# A minibinder against D-alanyl-D-alanine dipeptidase

A surface that mixes charged side chains, exposed backbone and small nonpolar patches poses a chemical problem: each polar group that a binder buries loses its water and needs a new partner. The site considered here, on the bacterial enzyme D-alanyl-D-alanine dipeptidase, was such a surface, formed largely by loops.

Target sequence: MKTTALASSLLLSTQLAASDIPADFSDVGQLIPDAQIRMAYLGSDNFVGTPVDGYEANKCYLQQNAAQALIKVQQAARAQGYSLWIFDCYRPQRAVNHFMRWAADLADTTTKAQYYPNLNKDQLVGEYIAEKSGHSRGSTLDLTLAKQDEQGNWQPIDMGSPFDMFDPVSNVGNPAVNAAQTANRQLLENLMLQGGFKVYNMEWWHFTHQPPVYTDTYFDFVVR

Starting binder: MEVEDLKSKEDLRAYAEELKESGELKDFDSESDDLDEILAEILYEVKEEDPEFYRQIREKFFRR

Backbone model:
């Protein structure tokens, strides 16, 4: 009986001592346990080709207004046989700095064929990669939709380009994507709009909750 | 419009509103959009319409 009370006290103490995470940020994986959290920058399967600075766990943090809005979006997606499949959420400023160092290393073209086949790295800065990202303010995420296969495993649907393909084909409304891919992109956009999210015209996967709570703060806490 | 006039987030929003009024930008919301997103859409629209201004914007914001 007495050891239970001690354990509760220790948990409260460690939570207070460990928190760099702003109080109004939510762990989407806890809030929406059936969403597919697949943080691309935790591993090497991304345009950098390595784990990205600031990612230490497979967790999606969002400012609570955006996180709460996703609850209804996931419910609406599930009602149509889909799940959200989330590639990124809050992005630490140090991760954005890592992207900029990667972009400046023009000799490293290891990921070009997959992520920017039609562009040179110096063209990516400004149009796709910048010194500051809205992701670091907490109301922006990158996602697709997924369906279950025969084994019950979630699989991303065909959007006409993969996440983080830096190419005009990824622009909303690009005529190079076929009718089925266009319909899939429109489905994602319509579901996200129901939650008050607006798509970024350059990137079909990139959505920001309106209005963003933070407009000039770029956070740098580690995703852990 | 001169590149020297593009000094702040507010200046970029005003220019994006100009492009929206002319029909060059769609679904742009300058009040709630990220500064780098506003700039990226401007660059995307301007690079074919005014390549010299595109180059000047890139020099001001991305290169030294």

All structures and binding outcomes were computed, with no affinity measurements behind them. Each design was made from, and compared with, the best one so far, called the baseline. The binder had 64 residues, and every residue numbered above 100 belongs to the target.

## The acidic loop and the helices that follow it

The first design combined Asp34Gln and Phe62Tyr, and computed binding went down sharply. In the baseline, the binder's loop residue Asp34 formed a salt bridge with target Arg137 and a hydrogen bond to the Gly134 backbone. Phe62, in helix 3, rested against Val125 and Gly126. Glutamine removed the charge needed for that bridge, while tyrosine added a hydroxyl to a packing ring. Either could have been costly, but the variant could not be placed reliably on the target, so its new contacts were unknown.

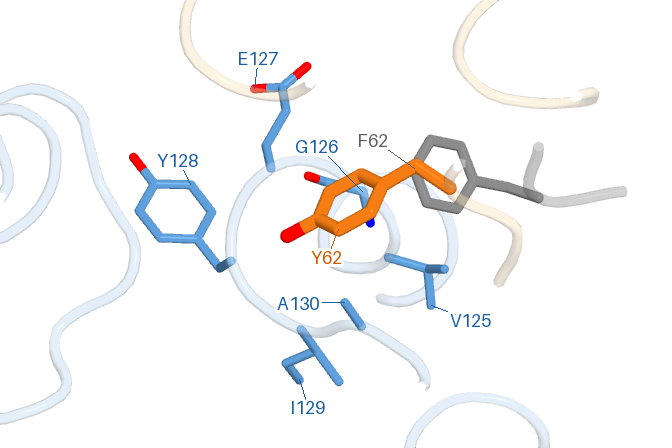
Phe62Tyr overlaid on the baseline pose near target Val125 and Gly126, with the old side chain gray, the new one orange and target residues blue. Only one of the repeated predictions is pictured each time, with dashes for its possible hydrogen bonds; only those that persist from model to model count as bonds in the text.

Asp29Leu, Asp34Gln, Glu37Thr and Tyr44Phe together gave a large predicted loss. Asp29 had lain against target Lys198. In helix 2, Glu37 had touched Tyr200 and hydrogen-bonded to His206, while Tyr44 had touched Met202 and hydrogen-bonded to Asn171. Removing three carboxylates and a hydroxyl plausibly stripped away several polar pairings, although no dependable complex emerged to show it.

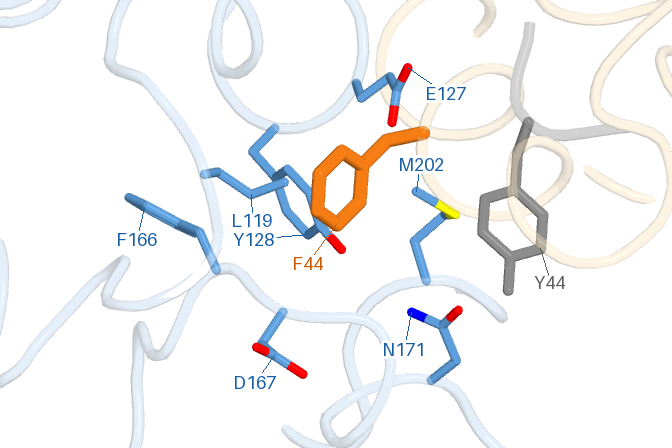
Tyr44Phe overlaid on the baseline pose near target Asn171 and Met202.

With Asp36Gln alone, computed binding went down. Asp36, in helix 2, had packed against target Ala130, and the variant's placement was uncertain. Glutamine is longer and neutral, so size or charge may have mattered. The packing contact alone did not explain the loss.

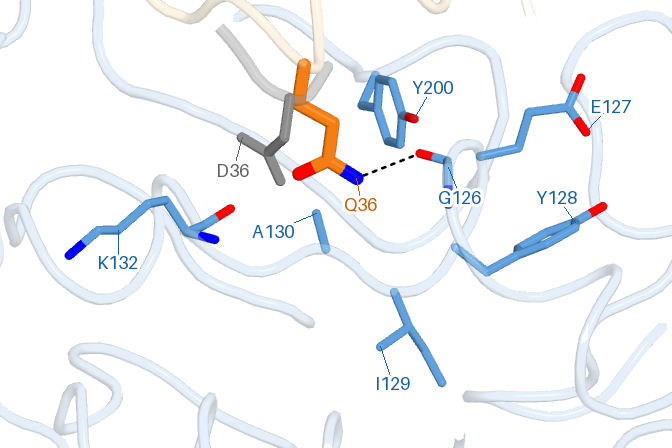
Asp36Gln beside target Ala130 and Lys132.

The next design carried Ser32Gln, Glu41Thr, Lys47Tyr and Arg58Tyr, and its predicted loss was large. Ser32 had hydrogen-bonded to target Gln210, and Glu41 had leaned on Tyr200. Lys47 had formed a salt bridge with Glu127, while Arg58 had donated hydrogen bonds to the backbone of Asp122 and Val125. Tyrosine offers neither a positive charge nor arginine's several donors. That was a plausible cost, but with four substitutions and no trustworthy pose, none could be singled out.

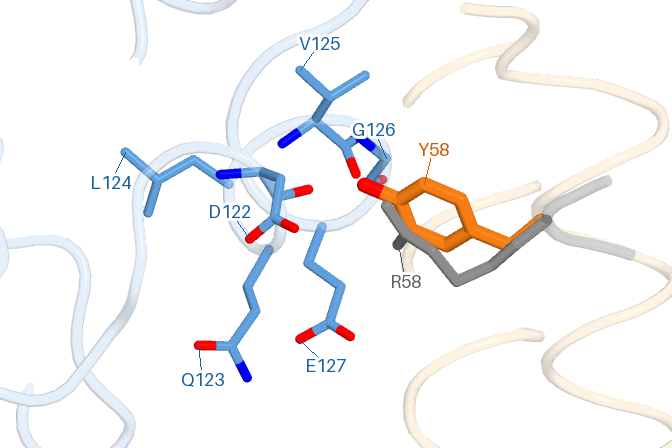
Arg58Tyr overlaid on the baseline pose near target Asp122, Val125 and Glu127.

Lys26Pro with Leu43Ser sent computed binding far down. The backbone of loop residue Lys26 had hydrogen-bonded to target Asn201, and Leu43 in helix 2 had covered Gly126 and Glu127. Proline restricts a loop and lacks the backbone NH, while serine is too small to replace leucine's nonpolar surface. Either might explain why the binder no longer settled into a clear position.

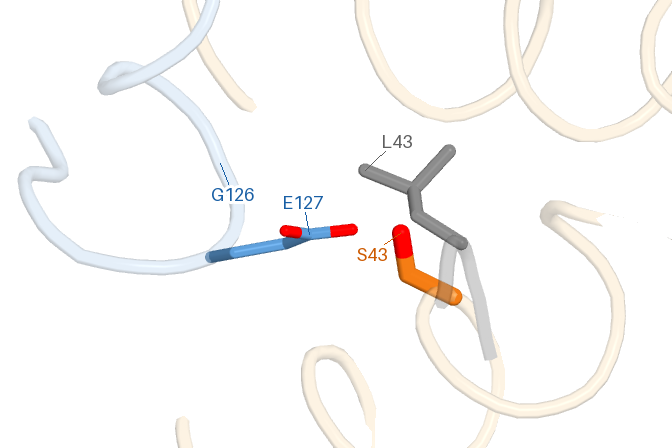
Leu43Ser beside target Gly126 and Glu127.

## Around the central helix

A large predicted loss followed Asp36Asn, Glu37Ile, Tyr44Met and Phe62His. Isoleucine could not reproduce the side-chain hydrogen bond to target His206, and methionine lacked tyrosine's hydroxyl for Asn171. Position 36 also lost its charge, and a smaller, more polar ring replaced the one against Val125. These remained possible causes only, since the new interface could not be modelled with confidence.

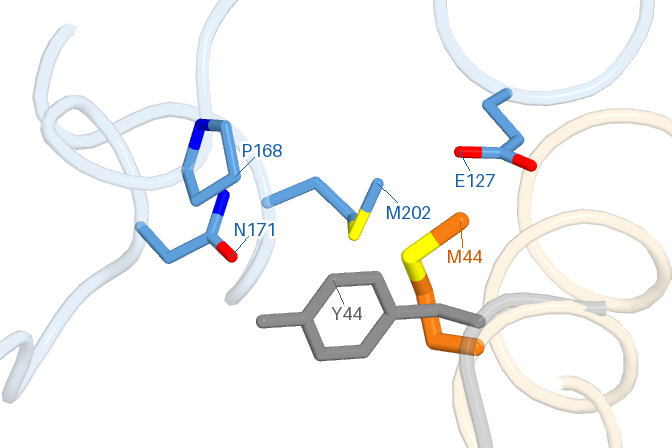
Tyr44Met overlaid on the baseline pose near target Pro168, Asn171 and Met202.

Ser32Asp, Asp36Gly, Ala40Met and Glu41Arg took computed binding steeply down and left the bound arrangement unresolved. The small Ala40 had sat against target Glu127, where methionine may not have fitted. Glycine tends to destabilize helices, arginine reversed the charge beside Tyr200, and aspartate added a charge by Gln210.

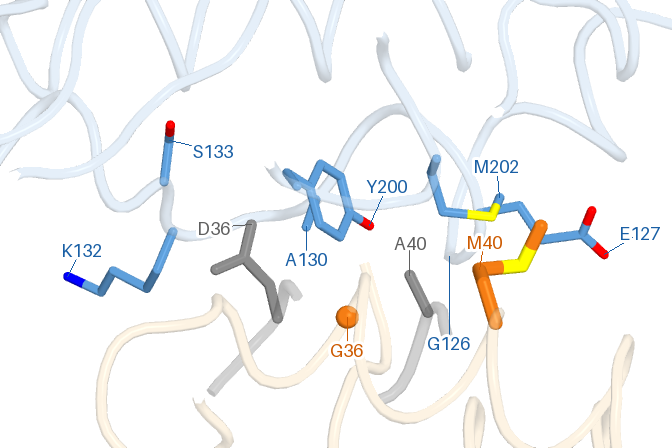
Ala40Met and Asp36Gly overlaid on the baseline pose near target Glu127 and Ala130.

Glu48Lys and Ile57Leu produced a predicted gain, and both entered the baseline. Neither position 48 in helix 2 nor position 57 in helix 3 made lasting contact with the target, before or after, so their contacts did not explain the result. An effect on the binder's own packing or overall charge was possible.

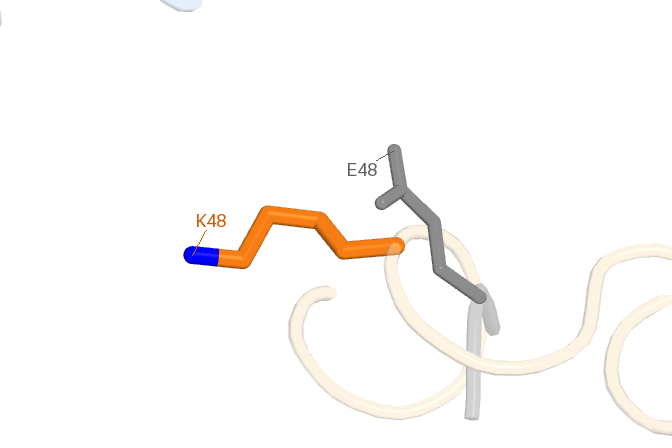
Glu48Lys, with no target residue near enough to be drawn.

When Asp34Arg, Glu37Tyr, Arg58Tyr and Phe62Tyr were combined, computed binding went far down. Position 34, formerly paired with target Arg137, now carried a like charge that would be expected to repel it. The side chains that had bonded to His206 and to the backbone of Asp122 and Val125 were also replaced. No reliable structure was available to test these explanations.

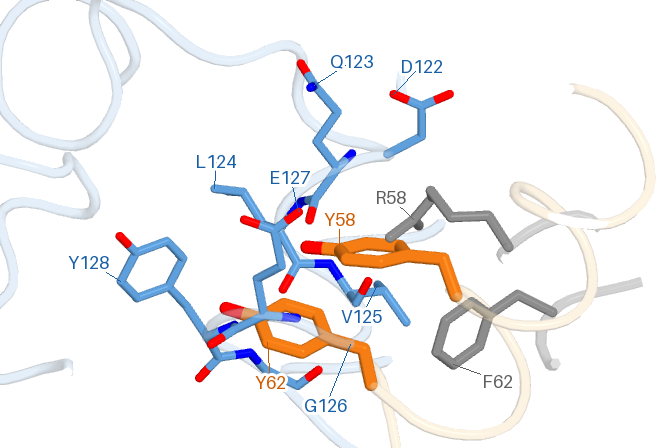
Arg58Tyr and Phe62Tyr overlaid on the baseline pose along target Asp122 to Ile129.

## The amino terminus and the face toward Glu127 and Ala130

Glu2Asp left computed binding essentially unchanged and was not kept. It shortened an acidic side chain near the binder's amino terminus, where neither version consistently touched the target.

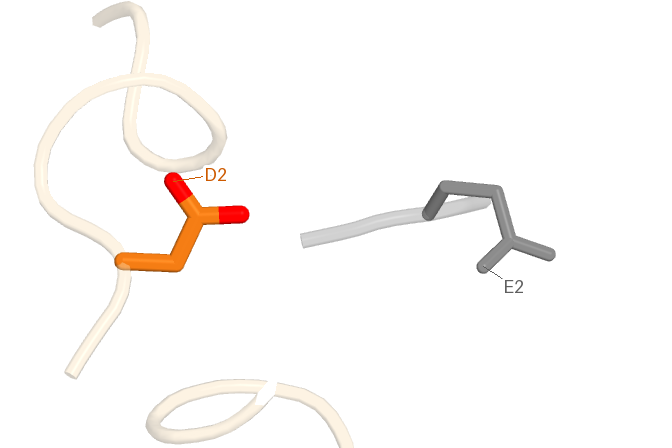
Glu2Asp, with the old binder overlaid on the new pose and no target residue close enough to draw.

Glu37Asn, Ala40Lys, Lys47His and Phe62Met brought a large predicted loss. Asparagine shortened and neutralized the partner of target His206. Near Glu127, a long lysine replaced the compact alanine, while the salt-bridging lysine became a mostly neutral histidine. The ring against Val125 and Gly126 was gone too. The binder's position became uncertain, and any of these changes could have contributed.

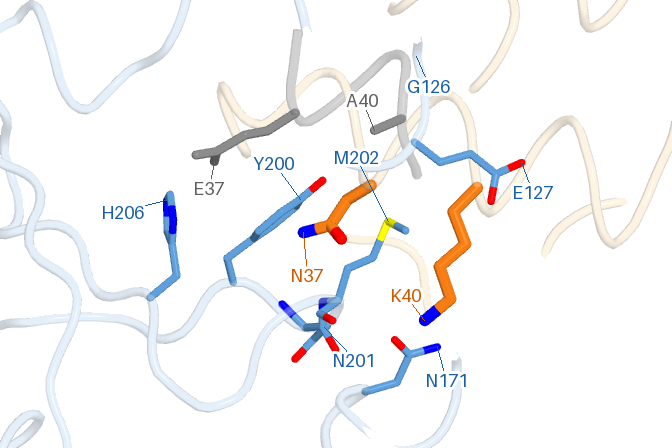
Ala40Lys and Glu37Asn overlaid on the baseline pose near target Glu127, Tyr200 and His206.

With Glu2Asp, Asp27Ser, Leu35Glu and Asp36Glu, computed binding went up, and all four were carried forward. Only position 36 steadily touched the target, packing against Ala130 both before and after. The starting hydrogen bond from Asp27 to Lys198 was already absent in the baseline. Glutamate is about as long as glutamine, which had given a predicted loss here, suggesting that negative charge mattered more than length. The gain itself could not be assigned to any one substitution.

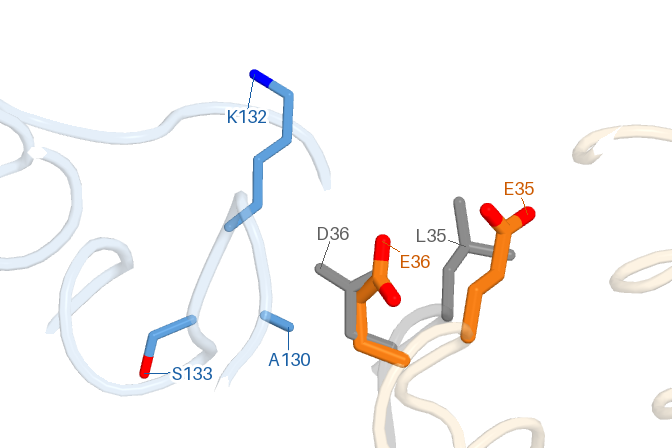
Asp36Glu and Leu35Glu near target Ala130, Lys132 and Ser133.

## Helix 2 and the surface around Tyr200

Pairing Glu31Ile with Tyr44Phe led to a large predicted loss. In this baseline, loop residue Glu31 formed a salt bridge with target Lys198, and Tyr44 lay against Pro168 and Met202 while hydrogen-bonding to Asn171. Each substitution removed a polar group that had a partner, a likely cost, though the variant yielded no convincing pose.

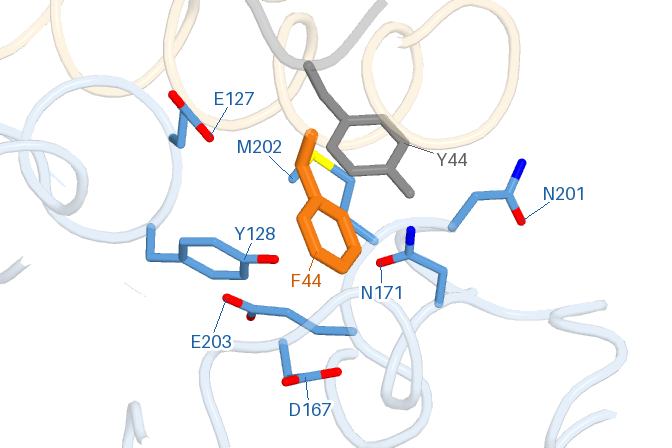
Tyr44Phe overlaid on the baseline pose near target Asn171, Asn201 and Met202.

Ile42Tyr gave a predicted gain and joined the baseline. Neither side chain at this helix 2 position held a contact with the target. Elsewhere, binder Arg13 in helix 1 gained a salt bridge with Glu131, and Tyr44 lost its contact with Pro168. The larger ring may therefore have acted indirectly, by adjusting how the helices sat.

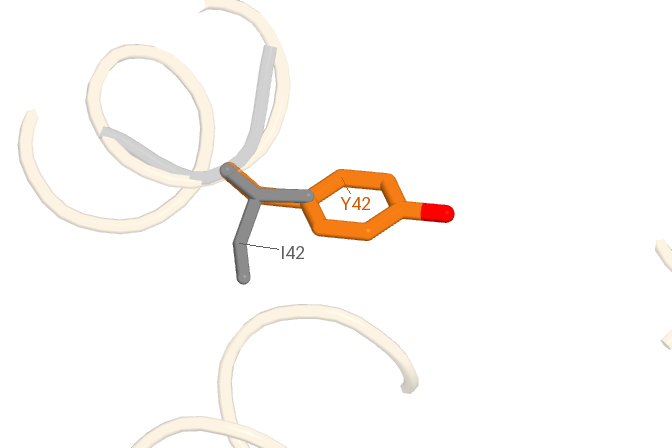
Ile42Tyr, with no target residue within drawing distance.

Glu37Lys by itself drove computed binding far down. Glutamate had packed against target Tyr200 and hydrogen-bonded to His206, whereas the lysine variant had no well-defined placement. Lysine reverses the charge, and its charged amine cannot accept a hydrogen bond. A need for a carboxylate here would also fit the predicted losses with threonine, isoleucine, tyrosine and asparagine, although those came with other substitutions.

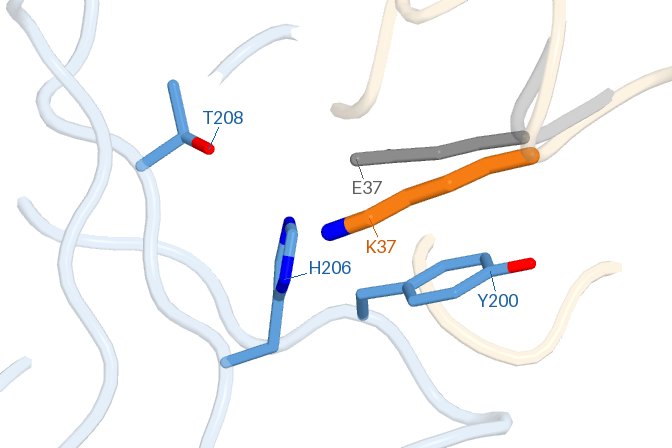
Glu37Lys overlaid on the baseline pose near target Tyr200, His206 and Thr208.

For Ser22Arg, Lys26Tyr, Ala40Ser and Arg63Gly, the predicted loss was large. Of these positions, only Ala40 had a persistent target contact in this baseline, against Glu127. Serine, like methionine and lysine earlier, may have suited that spot poorly. However, position 40 was never changed alone, and this complex was too uncertain to interpret.

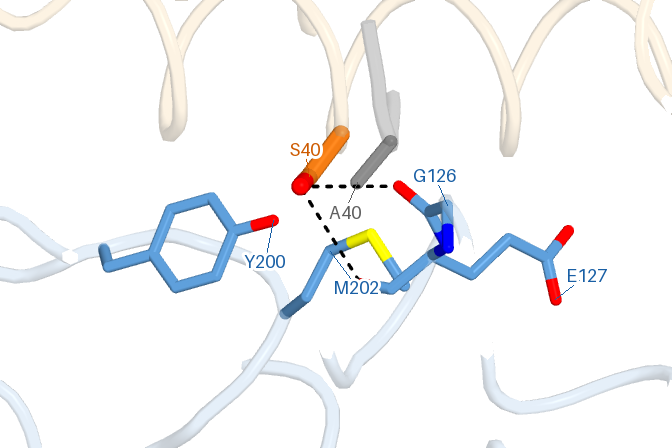
Ala40Ser near target Gly126, Glu127, Tyr200 and Met202.

## The interface as a whole

The best design was the one completed by Ile42Tyr, which also carried Glu2Asp, Asp27Ser, Leu35Glu, Asp36Glu, Glu48Lys and Ile57Leu. Its predicted gain over the start was large, and its interface was modelled with confidence.

Final binder: MDVEDLKSKEDLRAYAEELKESGELKSFDSESDDEEEILAEYLYEVKKEDPEFYRQLREKFFRR

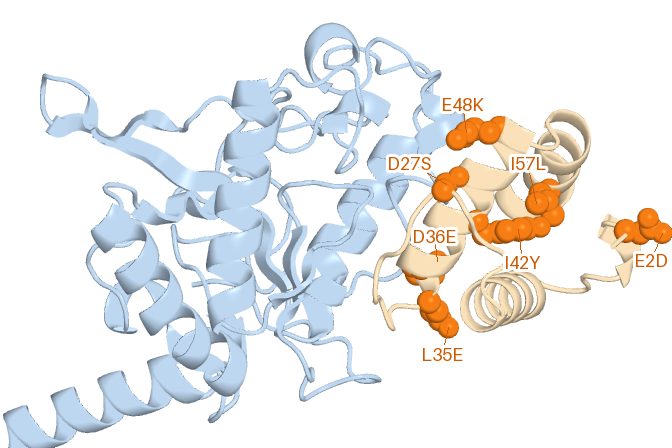
The final complex, with the target pale blue, the binder pale orange and side chains that differ from the start shown as orange spheres.

The predictions favored a binder that met this target's polar groups with matching partners. The clearest case was glutamate at position 37, against Tyr200 and His206, followed by an acidic residue at 36, beside Ala130. The final model also paired binder Glu31 with Lys198, Asp34 with Arg137, and Lys9 and Arg13 with Glu131. Target Glu127 was surrounded by Lys47, Tyr54 and Arg58, the last of which also bonded to the backbone of Asp122 and Val125.

On the weaker evidence of combined substitutions, the predictions favored a small alanine at 40, nonpolar Leu43 and Phe62 over the Val125 to Glu127 loop, and a tyrosine at 44 to reach Asn171. They disfavored designs that neutralized or reversed paired charges, or that replaced several contacting side chains at once. Every predicted gain preserved the chemistry of the contact face while changing residues outside it.